# Varying an antibody against a PemK/MazF family toxin

A glutamate sits on a loop of the target, a type II toxin-antitoxin system PemK/MazF family toxin from Alphaproteobacteria, and residues from both chains of the starting antibody Fv gather around it. Nearby, a strand carrying histidine and arginine continues the site.

Target: MPTFKAGDIVRVPFPYTDRNTRQHRPALVVSDGAIGDNGDLLWVLMITSAENKRWAGDVSIPLHEEAGLPVASVIRPVKVATIEVLHADRLGQVTPAILENVRREIRTVLKK

Starting design: VH: QITLKESGPTLVKPTQTLTLTCSFSGFSLSTSGLGVGWIRQPPGKALEWLALIGRKNSLIHTTSLKTRLTISKDTSKNQVVLTMTNMDPVDTATYYCARAVLDEEKDDITLDIWGQGTTVTVSS VL: ELVLTQPPSVSAAPGQKVTISCSGSSSNDFIDPVSWYQQLPGTAPKLLIYDDSKRASGIPDRFSGSKSGTSATLGITGLQTGDEADYYCGTADLLTGYGVFGGGTELTVL

Structures and outcomes are computed rather than measured, with each effect resting on how a structure predictor rates the interface. Numbering is sequential along each chain, and every variant is compared with the parent sequence, the best design so far.

## Light-chain D93->R

Q: What does reversing this CDR-L3 charge do?

A: The modelled interface improves. The aspartate only grazes target Q23, whereas arginine hydrogen-bonds to Q23 and the backbone of target H24, probably thanks to its longer reach. Elsewhere, heavy-chain R55 trades its hydrogen bonds with target E51 for a salt bridge. R93 joins the parent sequence.

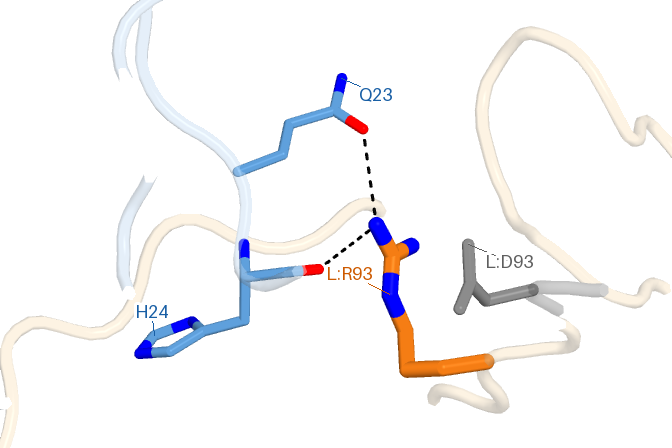
Light-chain D93->R, with the old side chain gray, the new one orange, and target Q23 and H24 blue. Throughout, dashed lines are the polar contacts of just the one model drawn; a bond that most other predictions lack is treated as absent in the text.

## Heavy-chain D107->G / light-chain S27->T / light-chain L94->P

Q: How do glycine, threonine and proline fare together?

A: Predicted binding is far weaker, and the parent sequence stays. There, L94 rests against target V71, D107 brushes target H24 and R25, and S27 has no stable contact. The variant cannot be placed reliably. Glycine and proline might disturb both CDR3 loops, but no single substitution can be blamed.

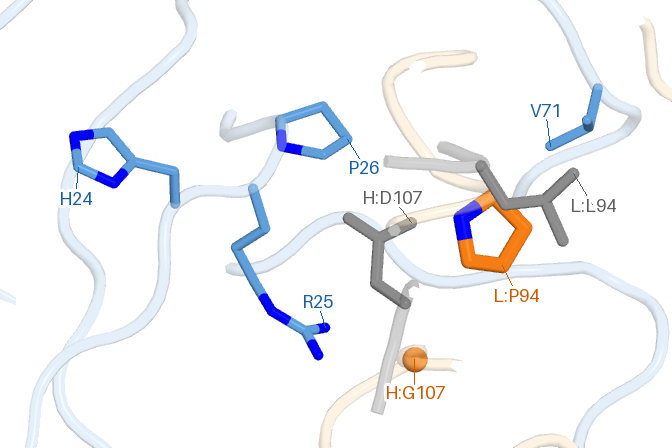
Light-chain L94->P / heavy-chain D107->G, with target H24, R25, P26 and V71.

## Light-chain S27->H / I31->Y / L95->E

Q: What about adding rings to CDR-L1 and a charge to CDR-L3?

A: The modelled interface deteriorates, so none is kept. In the parent sequence, I31 lies against target R22 and Q23, and L95 against target P26, T48 and S49. Burying a charge in the leucine's place could be costly, but the variant's pose is uncertain and the other substitutions may contribute.

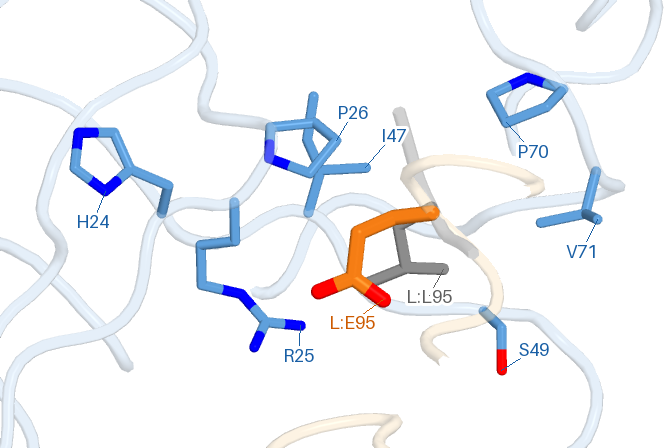
Light-chain L95->E, with target residues including P26, I47 and S49.

## Light-chain D32->S

Q: What happens when this CDR-L1 aspartate becomes serine?

A: The substitution is predicted to diminish binding and is dropped. D32 touches target H24 and hydrogen-bonds to its side chain and backbone. A shorter, uncharged serine may be unable to do the same, though there is no dependable pose to confirm it.

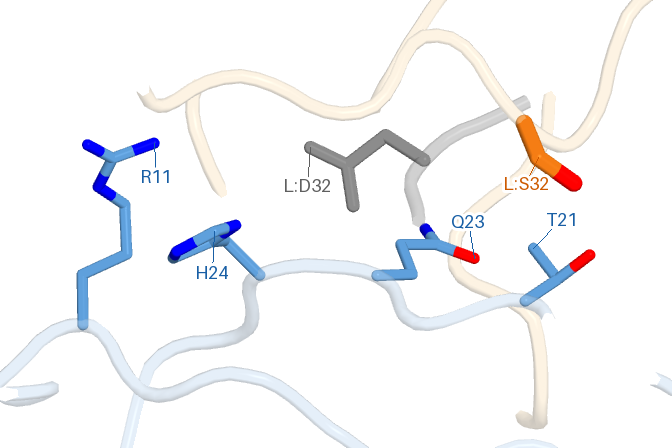
Light-chain D32->S, with target R11, T21, Q23 and H24.

## Heavy-chain N57->W

Q: How does tryptophan fare in CDR-H2?

A: Predicted binding is about the same, and N57 stays. Tryptophan retains the contact with target V71 and adds a hydrogen bond to target E51, while heavy-chain K56 loses its packing against E51. Gain and loss may cancel.

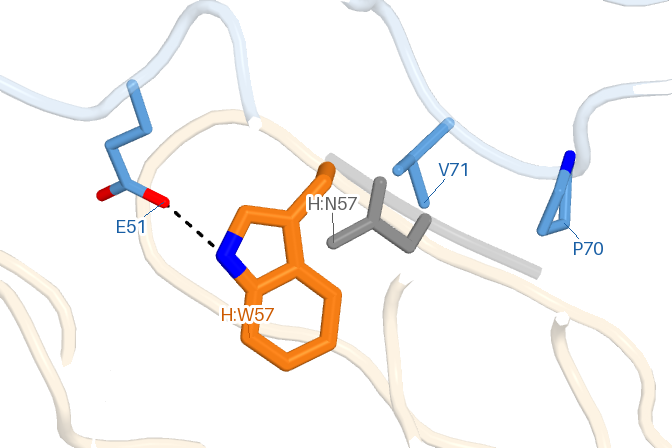
Heavy-chain N57->W, with target E51, P70 and V71.

## Light-chain T96->F

Q: What does an aromatic ring do here in CDR-L3?

A: Predicted binding is stronger, and F96 is carried forward. Threonine touches target R11 and P26, and phenylalanine extends that coverage to target H24 and R25. A larger hydrophobic side chain plausibly fits this strand surface better. The pose also shifts: heavy-chain R55 swaps its salt bridge with target E51 for hydrogen bonds to target A50 and E51, and light-chain D32 loses its bond to the H24 backbone.

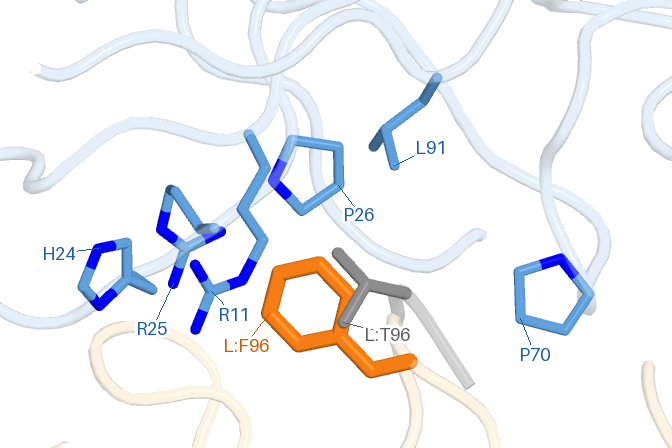
Light-chain T96->F, with target residues including R11, H24, R25 and P26.

## Heavy-chain S32->I

Q: What if this CDR-H1 serine becomes isoleucine?

A: The change is predicted to boost binding and enters the parent sequence. Serine hardly reaches the target's E51 loop, while isoleucine settles against N52 and K53 on that loop, so its added nonpolar bulk probably helps. Heavy-chain E104 also gains hydrogen bonds to target R25 and T48, although light-chain I31 loses its packing against target Q23 and H24.

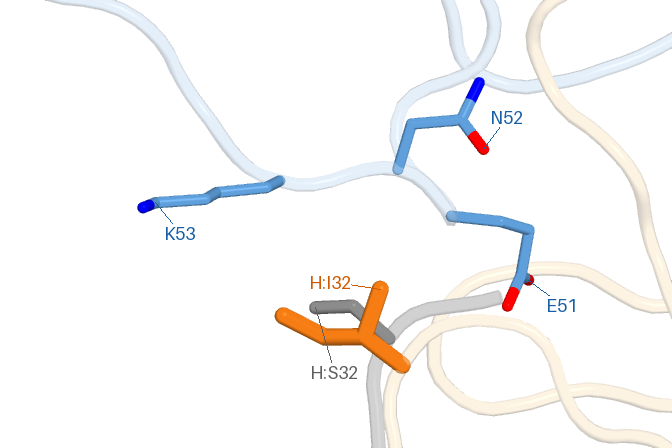
Heavy-chain S32->I, with target E51, N52 and K53.

## Light-chain N28->K

Q: Does a positive charge matter at this CDR-L1 position?

A: The modelled interface is essentially unchanged, and N28 remains. Asparagine only skims target R11, and lysine finds no lasting partner, suggesting a position on the fringe of the site.

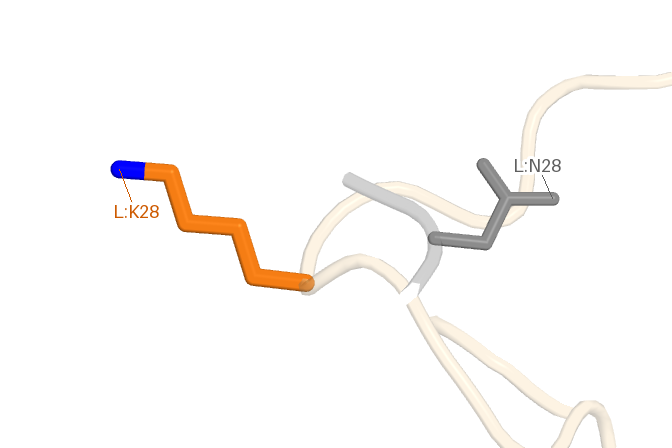
Light-chain N28->K, with the old binder laid onto the new pose and no target residue close enough to draw.

## Heavy-chain G54->F / light-chain I31->T / light-chain F96->L

Q: What comes of changing CDR-H2, CDR-L1 and CDR-L3 at once?

A: Predicted binding stays roughly level, so the parent sequence stands. F54 leans on target E51, which glycine scarcely reaches, and T31 adds a hydrogen bond to the backbone of target R22. L96 keeps target R11 and P26 but gives up H24 and R25, and heavy-chain R55 and K56 lose packing against E51. These effects may offset one another.

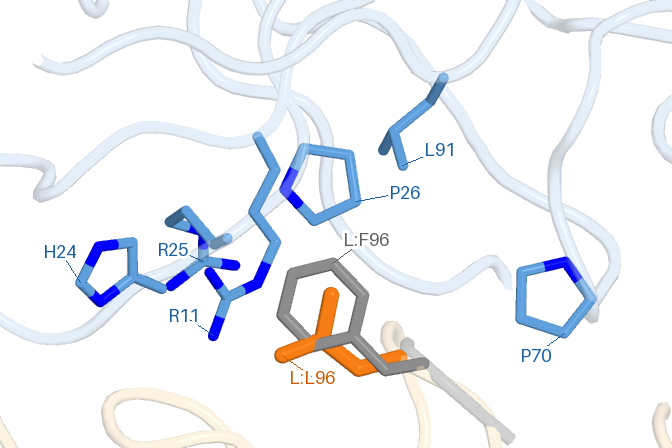
Light-chain F96->L, with target residues including R11, H24, R25 and P26.

## Light-chain L94->A

Q: What follows from trimming this CDR-L3 leucine?

A: The modelled interface deteriorates sharply, and L94 stays. Leucine fits against target E51 and V71, whereas alanine only grazes target P70 and V71. Hydrogen bonds from heavy-chain N57 to target E51 and heavy-chain E104 to target T48 also vanish, though other contacts form. The leucine's bulk seems to help seat the neighbouring loops, which would also fit the variant containing L94->P.

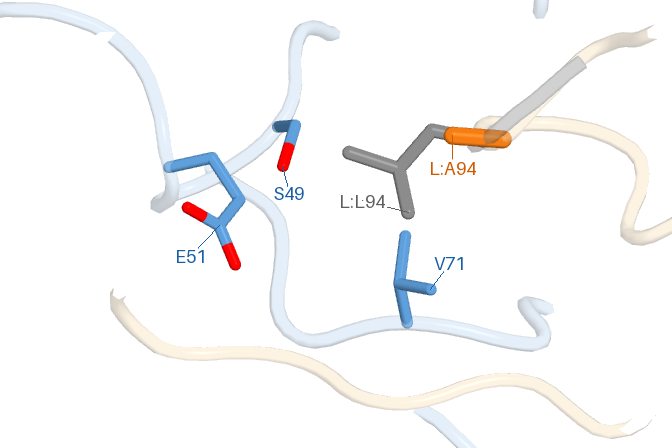
Light-chain L94->A, with target S49, E51 and V71.

## Heavy-chain G54->F / heavy-chain L59->K / light-chain F96->L

Q: How do F54 and L96 fare alongside a new CDR-H2 lysine?

A: There is little change in predicted binding, and nothing is adopted. F54 again meets target E51, K59 remains as peripheral as the leucine, and L96 gives up target R25. Heavy-chain S58 gains hydrogen bonds and packing with E51 while heavy-chain R55 loses contacts on that loop, apparently an even trade overall.

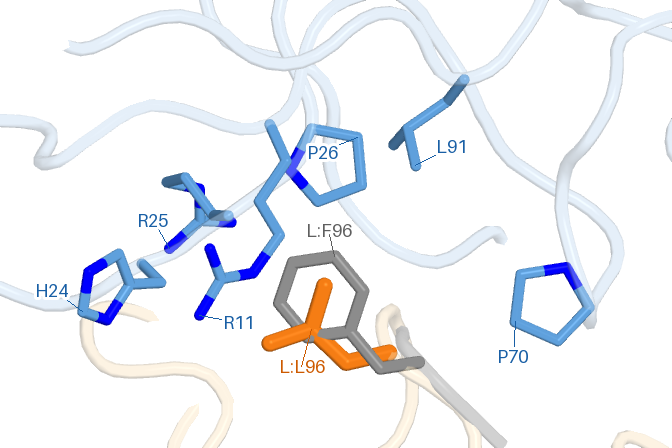
Light-chain F96->L, with target residues including R11, H24 and P26.

## Light-chain I31->T

Q: What does this threonine do alone?

A: The modelled interface holds about steady, so I31 remains. Isoleucine has no persistent target contact in this parent sequence, and threonine merely brushes target R22 and Q23. Heavy-chain E104 loses its hydrogen bond to target T48 without evident cost.

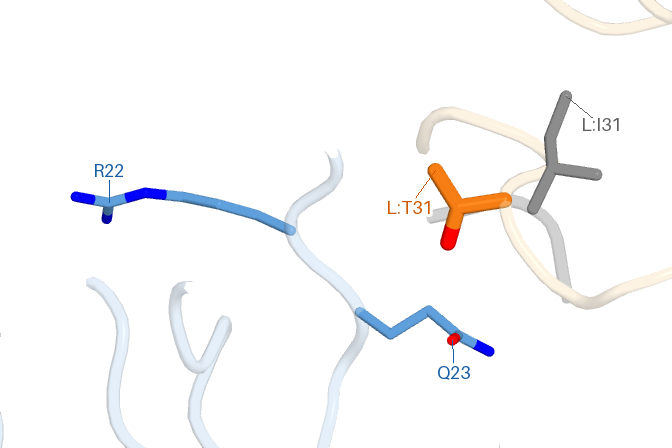
Light-chain I31->T, with target R22 and Q23.

## Heavy-chain G54->L / heavy-chain L59->K / light-chain I31->D

Q: What about leucine and lysine in CDR-H2, with aspartate in CDR-L1?

A: Together they are predicted to boost binding, and all enter the parent sequence. Unlike isoleucine, D31 nestles against target Q23 and H24, hydrogen-bonding to the histidine's side chain and backbone. L54 adds packing against target E51, while K59 only skims target V71. Heavy-chain S58 again picks up E51 contacts as heavy-chain R55 sheds some.

K59 and the S58 contacts also appear in an earlier, neutral variant, which hints at a role for D31 or L54. An acid should suit this arginine-rich strand, but neither substitution is tested alone.

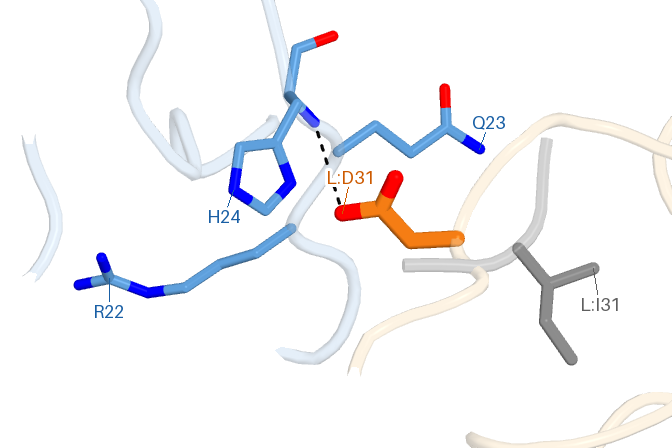
Light-chain I31->D, with target R22, Q23 and H24.

## Heavy-chain E105->Y

Q: How does tyrosine compare with this CDR-H3 glutamate?

A: Predicted binding is much the same, and E105 stays. The glutamate's packing against target Y16 disappears, but the binder's backbone still hydrogen-bonds to target R25.

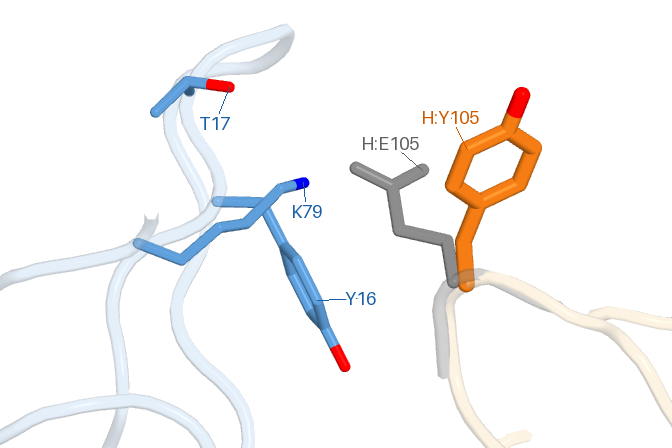
Heavy-chain E105->Y, with target Y16, T17 and K79.

## Heavy-chain E105->A

Q: And alanine at the same position?

A: The modelled interface is again about level, leaving the parent sequence as it is. Alanine likewise loses target Y16 and keeps the backbone bond to target R25, suggesting that the side chain matters little here.

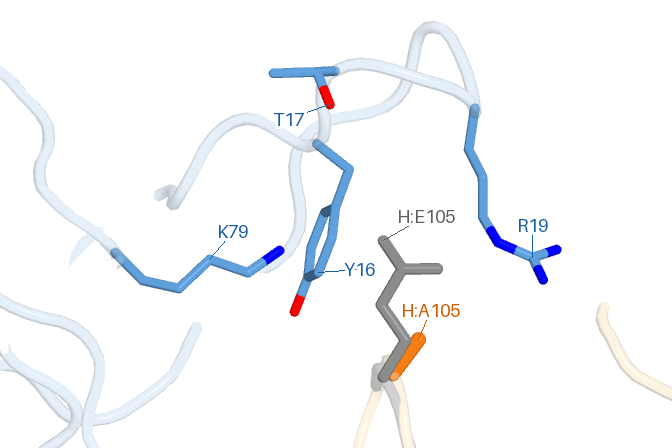
Heavy-chain E105->A, with target Y16, T17, R19 and K79.

## The resulting design

The best design carries heavy-chain S32->I / G54->L / L59->K and light-chain I31->D / D93->R / T96->F. Its interface is modelled with confidence, and its predicted binding is far stronger than the starting design's.

Final design: VH: QITLKESGPTLVKPTQTLTLTCSFSGFSLSTIGLGVGWIRQPPGKALEWLALILRKNSKIHTTSLKTRLTISKDTSKNQVVLTMTNMDPVDTATYYCARAVLDEEKDDITLDIWGQGTTVTVSS VL: ELVLTQPPSVSAAPGQKVTISCSGSSSNDFDDPVSWYQQLPGTAPKLLIYDDSKRASGIPDRFSGSKSGTSATLGITGLQTGDEADYYCGTARLLFGYGVFGGGTELTVL

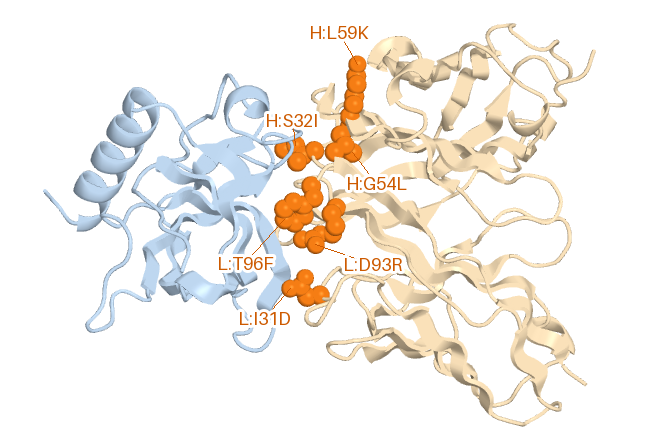
The final complex, with the target pale blue, the binder pale orange, and side chains that differ from the start as orange spheres.

## What this target wants from a binder

The predictions favor hydrophobic bulk in light-chain CDR-L3: L94 against target V71, L95 against target P26, T48 and S49, and F96 across target R11 and H24 to P26. Leucine may also serve at position 96, though it appears only in combinations. Around target H24, they favor hydrogen-bonding side chains, supplied by light-chain R93 and D31.

On the target's E51 loop, the preferred models combine nonpolar packing from heavy-chain I32 and L54 with hydrogen bonds from heavy-chain S58 and the CDR-H2 backbone. Heavy-chain D107 adds a salt bridge to target R25 and hydrogen bonds to target T48, S49 and N52, though its contribution is never isolated.

The predictions argue most clearly against shrinking light-chain L94, and also against serine at light-chain 32. Glycine at heavy-chain 107, proline at light-chain 94 and glutamate at light-chain 95 are suspect, on the evidence of combinations only. Heavy-chain 57 and 105 and light-chain 28 tolerate the substitutions tried, with no predicted gain.